# Fitting a minibinder to a DUF6933 protein

The target, a DUF6933 domain-containing protein from Actinomycetes, poses a mixed chemical problem: its site places aromatic and aliphatic side chains among both positive and negative charges. A binder must cover the greasy surface while accommodating its charged neighbours.

Target sequence: MMIVRATAKVLTAIRQRPDQLPTLPPTGDDWYLHLAWLRARKCLLLTHADTLFSVFIPDIRVHDLRPPGPLLVARIHAALDAADLPTDALGELDPDTVALAKTLDRRVRGVMNDHLYTVEHLLDHHSIGIDPDRPGITAPDTLDLIHRHLRRTINSPTGYTQPIDAIRARLTT

Starting 67-residue minibinder: MTAADRALLRRLRALARRKNQDVSVIPAAGPGEKDRFKAHDLGDPDPDNDQITFSLLDLRAYLEDLQ

All structures and binding changes here are computed, with outcomes judged by a model's scoring of the interface and never measured at the bench. Each step modifies the baseline, the best design so far.

## Step 1: F54I and Y62K

Binder residues Phe54, in a loop, and Tyr62, in helix 2, both rest against target Lys9 and Trp37. With F54I and Y62K, predicted affinity decreases. No reliable pose emerges; losing aromatic surface may be responsible, though neither substitution is isolated.

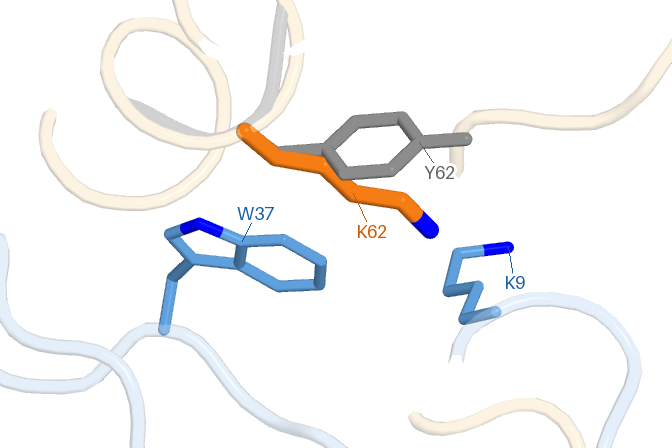
Y62K overlaid on the baseline pose near Lys9 and Trp37, with the old side chain gray, the new orange and target residues blue. Dashes in these pictures mark polar contacts in a single prediction; a bond that most other predictions lack is treated as absent in the text.

## Step 2: S55K and Q67N

The binder's loop residue Ser55 grazes target Glu120, while its terminal Gln67 packs against and hydrogen-bonds to target Arg15. The S55K and Q67N variant is expected to be a stronger binder and becomes the baseline. Lys55 lies against Glu120 and forms a salt bridge with target Asp124; Asn67 keeps the hydrogen bond. The new charge pairing plausibly helps, although the substitutions arrive together.

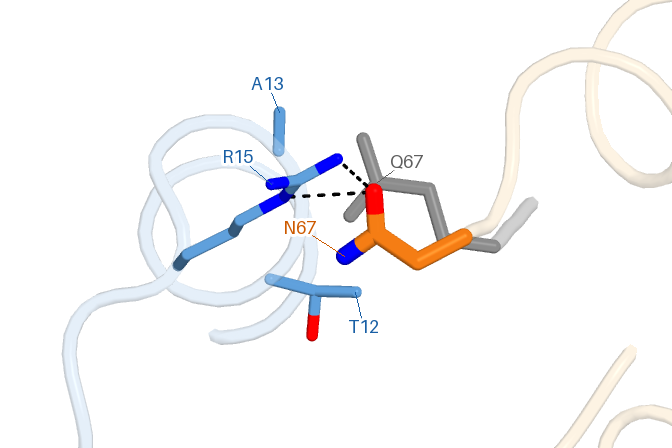
Q67N beside target Thr12, Ala13 and Arg15.

## Step 3: Y62E

Y62E puts an acid in place of the binder ring covering target Lys9 and Trp37. Predicted affinity decreases sharply. The pose becomes uncertain, suggesting that a possible attraction to Lys9 cannot replace ring packing.

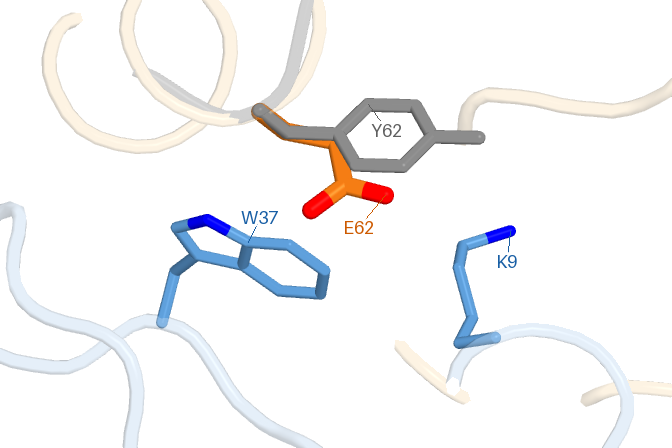
Y62E overlaid on the baseline pose near target Lys9 and Trp37.

## Step 4: R36Y, D58N, Y62F and D65G

Binder Arg36, in strand 2, pairs with target Glu120. In helix 2, Asp58 touches Trp37 and hydrogen-bonds to the Ala40 backbone, Tyr62 covers Lys9 and Trp37, and Asp65 pairs with Lys42. Combining R36Y, D58N, Y62F and D65G gives a design predicted to bind far worse. It has no dependable pose, and blame cannot be apportioned.

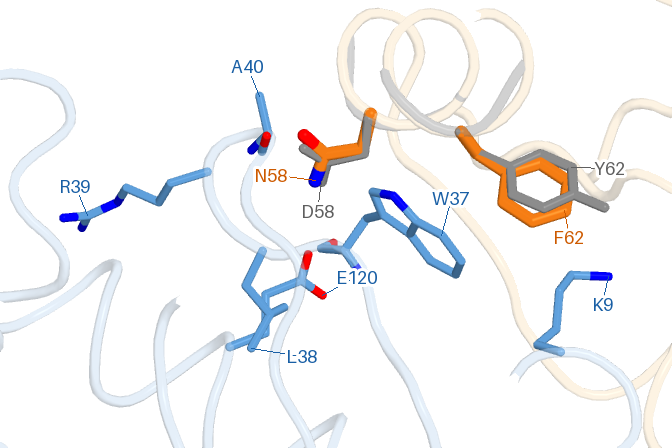
D58N and Y62F overlaid on the baseline pose near target Lys9, Trp37 to Ala40, and Glu120.

## Step 5: Y62Q

Y62Q offers target Lys9 and Trp37 a neutral amide instead of the binder's tyrosine. The variant is inferior by the score. Gln62 still reaches Trp37 but leaves Lys9, and new salt bridges from binder Asp46 to target Arg106 and Arg109 do not compensate. A broad ring probably spans this patch better.

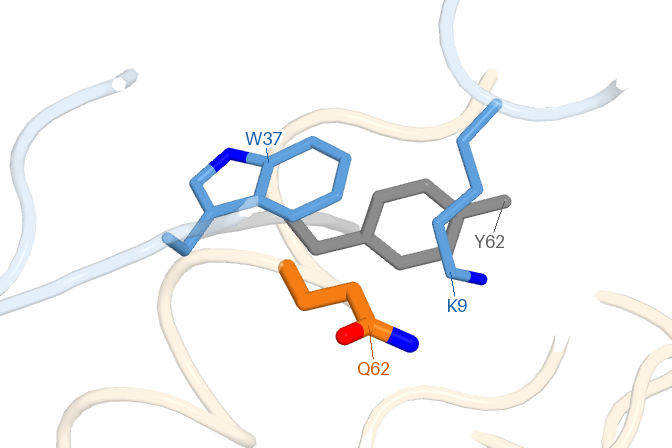
Y62Q with target Lys9 and Trp37.

## Step 6: R36Y, A39L, K55S and N67Q

R36Y replaces a binder partner of target Glu120, and A39L enlarges a strand residue whose backbone bonds to Lys9. K55S and N67Q restore the original residues facing Asp124 and Arg15. A much weaker binder is expected. The model cannot place it confidently; removing positive charge near the target's acids may contribute.

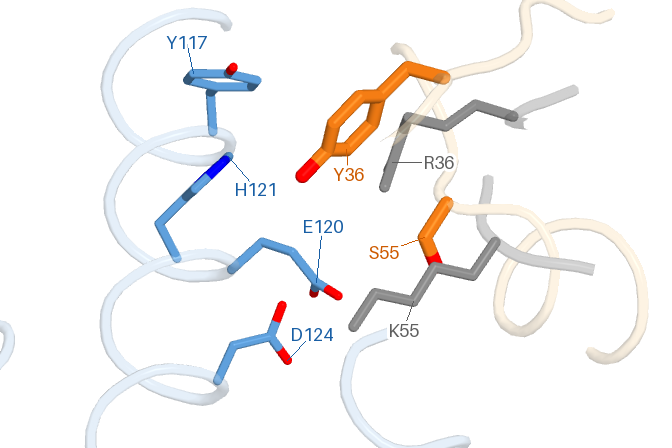
R36Y and K55S near target Tyr117, Glu120, His121 and Asp124.

## Step 7: F54Y and D58Y

F54Y adds a hydroxyl to the binder ring first seen against target Lys9 and Trp37, while D58Y replaces the acid bonded to the Ala40 backbone. Predicted affinity decreases steeply. With no trustworthy pose, loss of that bond is only a candidate explanation.

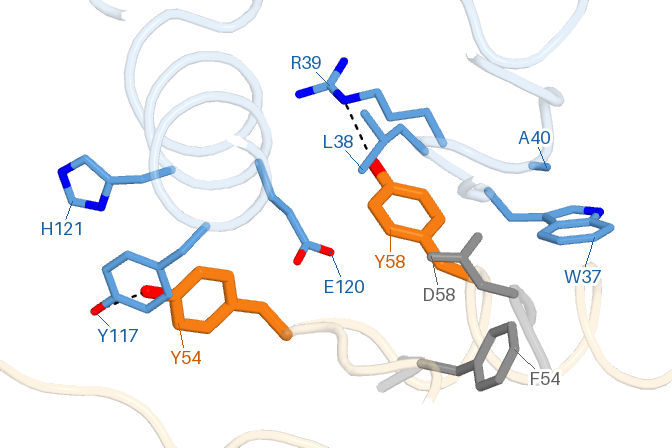
D58Y and F54Y near target Trp37 to Ala40, Tyr117, Glu120 and His121.

## Step 8: D58A

Binder Asp58 contacts target Trp37 and the Ala40 backbone but sits close to the like-charged Glu120. D58A trims it to a methyl group. The result is far inferior by the score and lacks a credible pose. The hydrogen bond apparently matters more than any repulsion relieved.

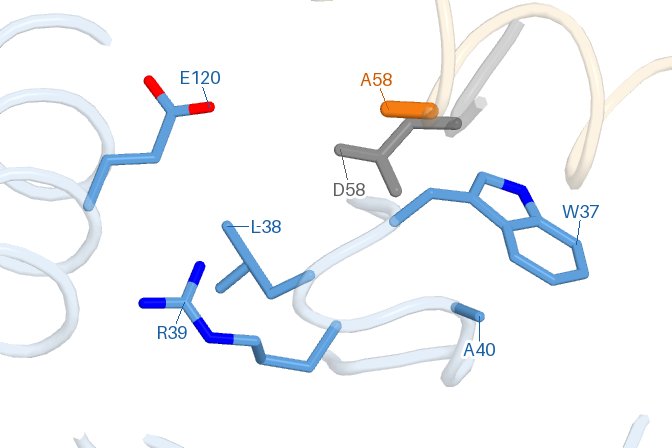
D58A with target Trp37 to Ala40 and Glu120.

## Step 9: K55E

K55E reverses the charge of the binder lysine that touches target Glu120 and pairs with Asp124. This design is predicted to bind worse. Glu55 sits near Asp124, likely turning attraction into repulsion.

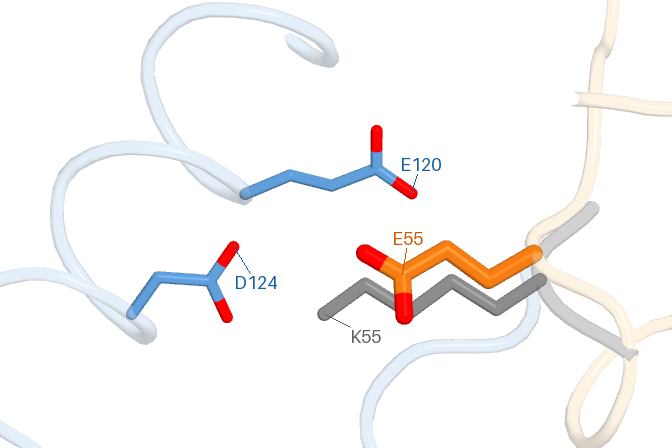
K55E with target Glu120 and Asp124.

## Step 10: D58W

D58W swaps binder Asp58, beside target Trp37 and Ala40, for a bulky indole. Predicted affinity decreases greatly, and no convincing pose remains. Extra surface seems unable to stand in for a small hydrogen-bond acceptor.

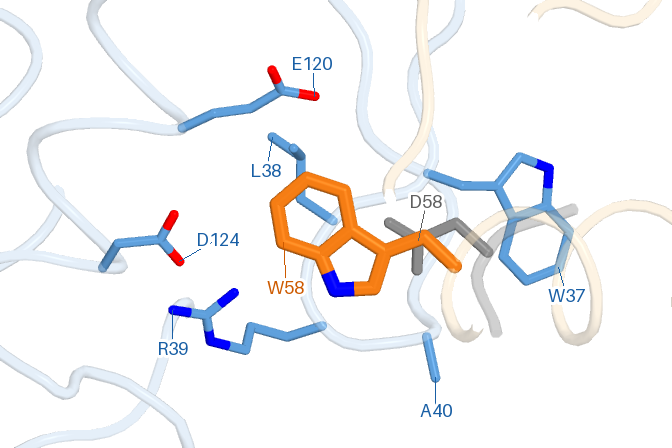
D58W near target Trp37 to Ala40, Glu120 and Asp124.

## Step 11: A61G and D65V

In the binder's helix 2, Ala61 nestles against target Ala40 and Asp65 pairs with Lys42. A61G with D65V is expected to be a far weaker binder. Its placement is unresolved. Both side-chain interactions are forfeited, and glycine and valine may also destabilize the helix.

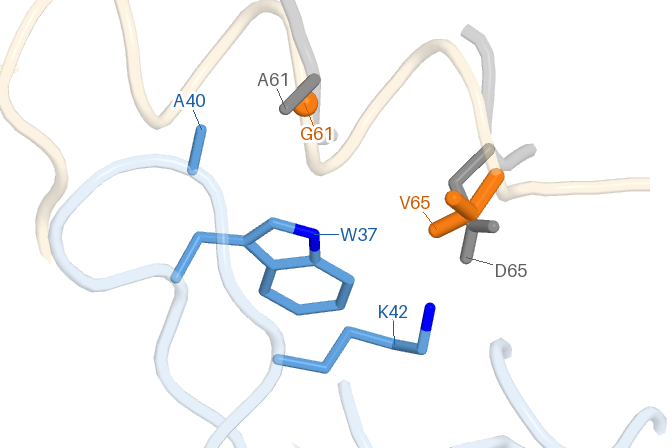
D65V and A61G near target Trp37, Ala40 and Lys42.

## Step 12: D58L

D58L gives the binder a nonpolar side chain shaped roughly like the aspartate bonded to target Ala40. It is predicted to bind much worse, without a reliable pose. Small, medium and large nonpolar replacements all fare badly, pointing to polar chemistry rather than size alone.

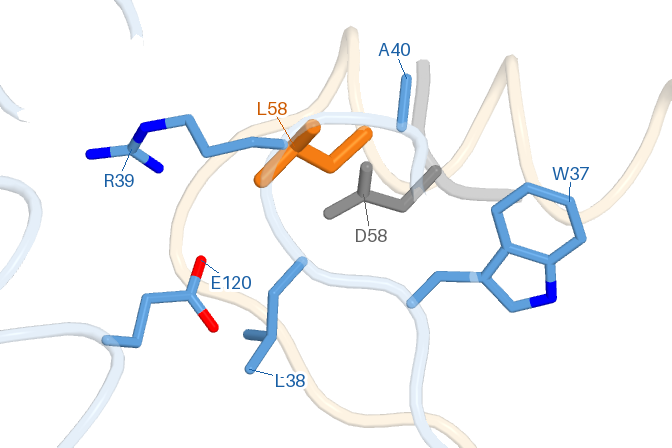
D58L with target Trp37 to Ala40 and Glu120.

## Step 13: Q51M

Binder Gln51, in strand 3, only brushes target Asn113. With Q51M, predicted affinity increases greatly, giving a new baseline. The pose shifts and Met51 packs against Lys9, whose hydrocarbon stem plausibly suits a flexible, nonpolar partner.

Binder Lys34 now pairs with target Asp124, and Asp48 makes a backbone hydrogen bond with Arg109. Binder Arg36 trades its Glu120 salt bridge for packing on Tyr117, while Ala39 and Asp50 lose polar links to Lys9. The gain may reflect this whole rearrangement.

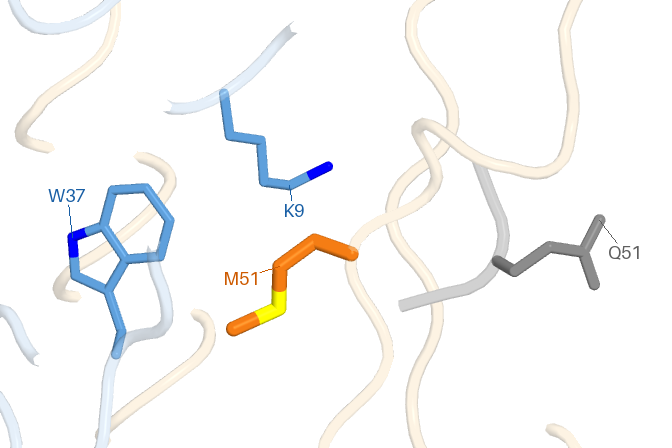
Q51M near target Lys9 and Trp37, with the old binder overlaid on the new pose.

## Step 14: D22S, E33D, L57I and Y62F

Binder Asp22, in strand 1, has no consistent target contact. Loop residue Glu33 skims target Tyr117, helix residue Leu57 skims Ala40, and Tyr62 covers Lys9 and Trp37. Together, D22S, E33D, L57I and Y62F are superior by the score and are carried forward.

Ser22 stays uninvolved, Asp33 hydrogen-bonds to Tyr117, Ile57 packs against Arg39, and Phe62 keeps the ring contacts. Binder Phe54 gains target Leu38 and Leu116, while hydrogen bonds to Glu120 and Lys9 disappear. Improved packing may outweigh those losses.

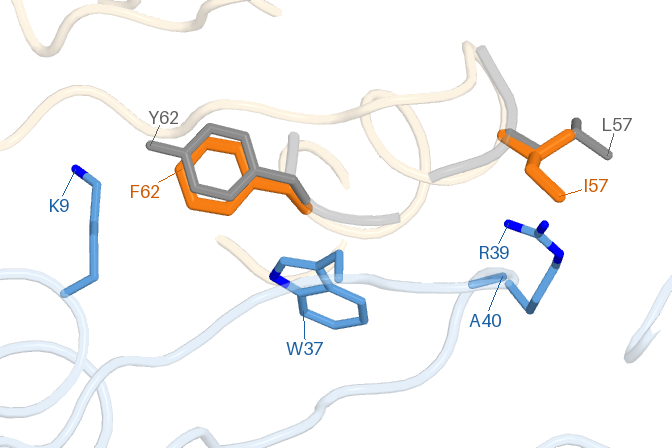
Y62F and L57I with target Lys9, Trp37, Arg39 and Ala40.

## Step 15: I57L and F62Y

I57L and F62Y revert the binder residues lying against target Arg39 and against Lys9 and Trp37, respectively. Predicted affinity decreases. Tyr62 retains its partners, but Leu57 leaves Arg39, and binder Phe54 loses both target leucines despite the return of hydrogen bonds to Glu120. Ile57, Phe62 or both therefore seem to support the favored packing.

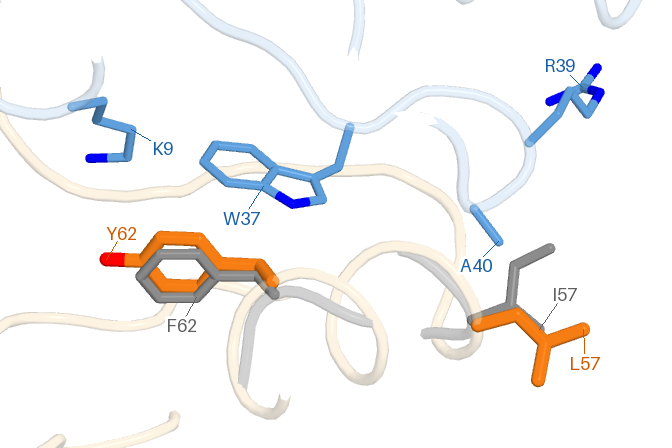
F62Y and I57L with target Lys9, Trp37, Arg39 and Ala40.

## Step 16: D41N and F54Q

Binder Asp41, in strand 2, hardly reaches target Lys9, whereas Phe54 lies among Leu38, Leu116, Tyr117 and Glu120. D41N with F54Q yields what is expected to be a weaker binder. Asn41 makes no lasting contact and Gln54 merely grazes Tyr117. Vacating this largely hydrophobic patch is the likelier cause, though it is not isolated.

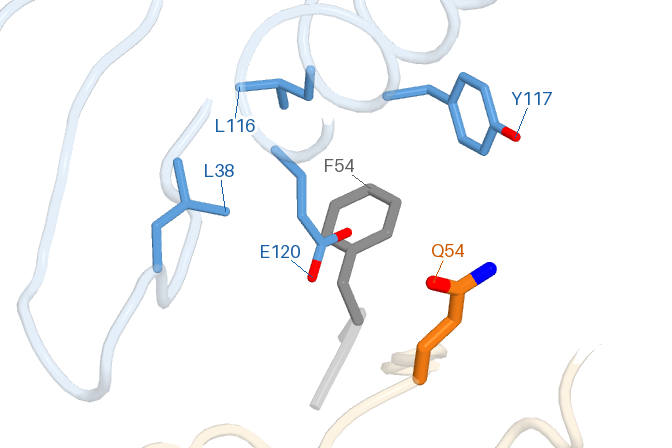
F54Q with target Leu38, Leu116, Tyr117 and Glu120.

## Step 17: D33G, F54M, D58W and A61G

D33G and F54M alter the binder residues bonded to target Tyr117 and packed on the leucines. D58W and A61G alter those against the Trp37 to Ala40 stretch. The combination is predicted to bind far worse. No pose is secure; D58W, already damaging alone, could account for this.

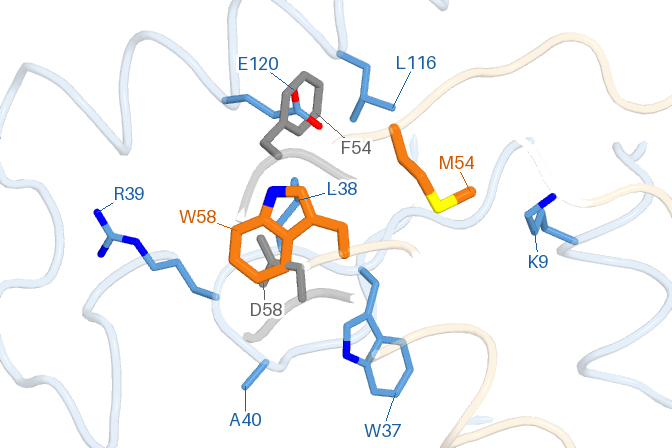
D58W and F54M near target Lys9, Trp37 to Ala40, Leu116 and Glu120.

## What this target wants

The best design comes from step 14 and carries D22S, E33D, Q51M, S55K, L57I, Y62F and Q67N. It is predicted to bind far better than the start, with a confidently modelled interface.

Final sequence: MTAADRALLRRLRALARRKNQSVSVIPAAGPGDKDRFKAHDLGDPDPDNDMITFKLIDLRAFLEDLN

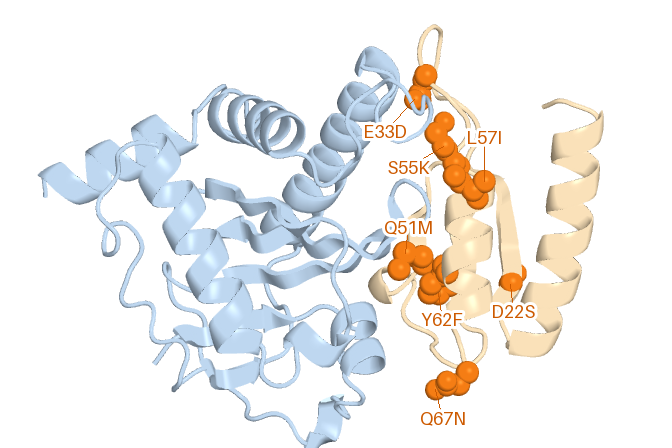
The final complex, with the target pale blue, the binder pale orange and side chains that differ from the start as orange spheres.

The predictions favor a nonpolar core: binder Met51 and Phe62 over target Lys9 and Trp37, Phe54 against Leu38 and Leu116, Ile57 against Arg39, and Ala61 against Trp37 and Ala40. Within it, they strongly favor Asp58, which hydrogen-bonds to the target backbone at Arg39 and Ala40.

Around the rim, the favored design matches charges. Binder Lys34 and Lys55 pair with target Asp124, Asp48 with Arg106 and Arg109, and Asp65 with Lys42, although of these only position 55 is varied alone.

The predictions argue against nonpolar replacements at binder position 58, an acid at 55, and flexible polar side chains at 62 or, less certainly, 54.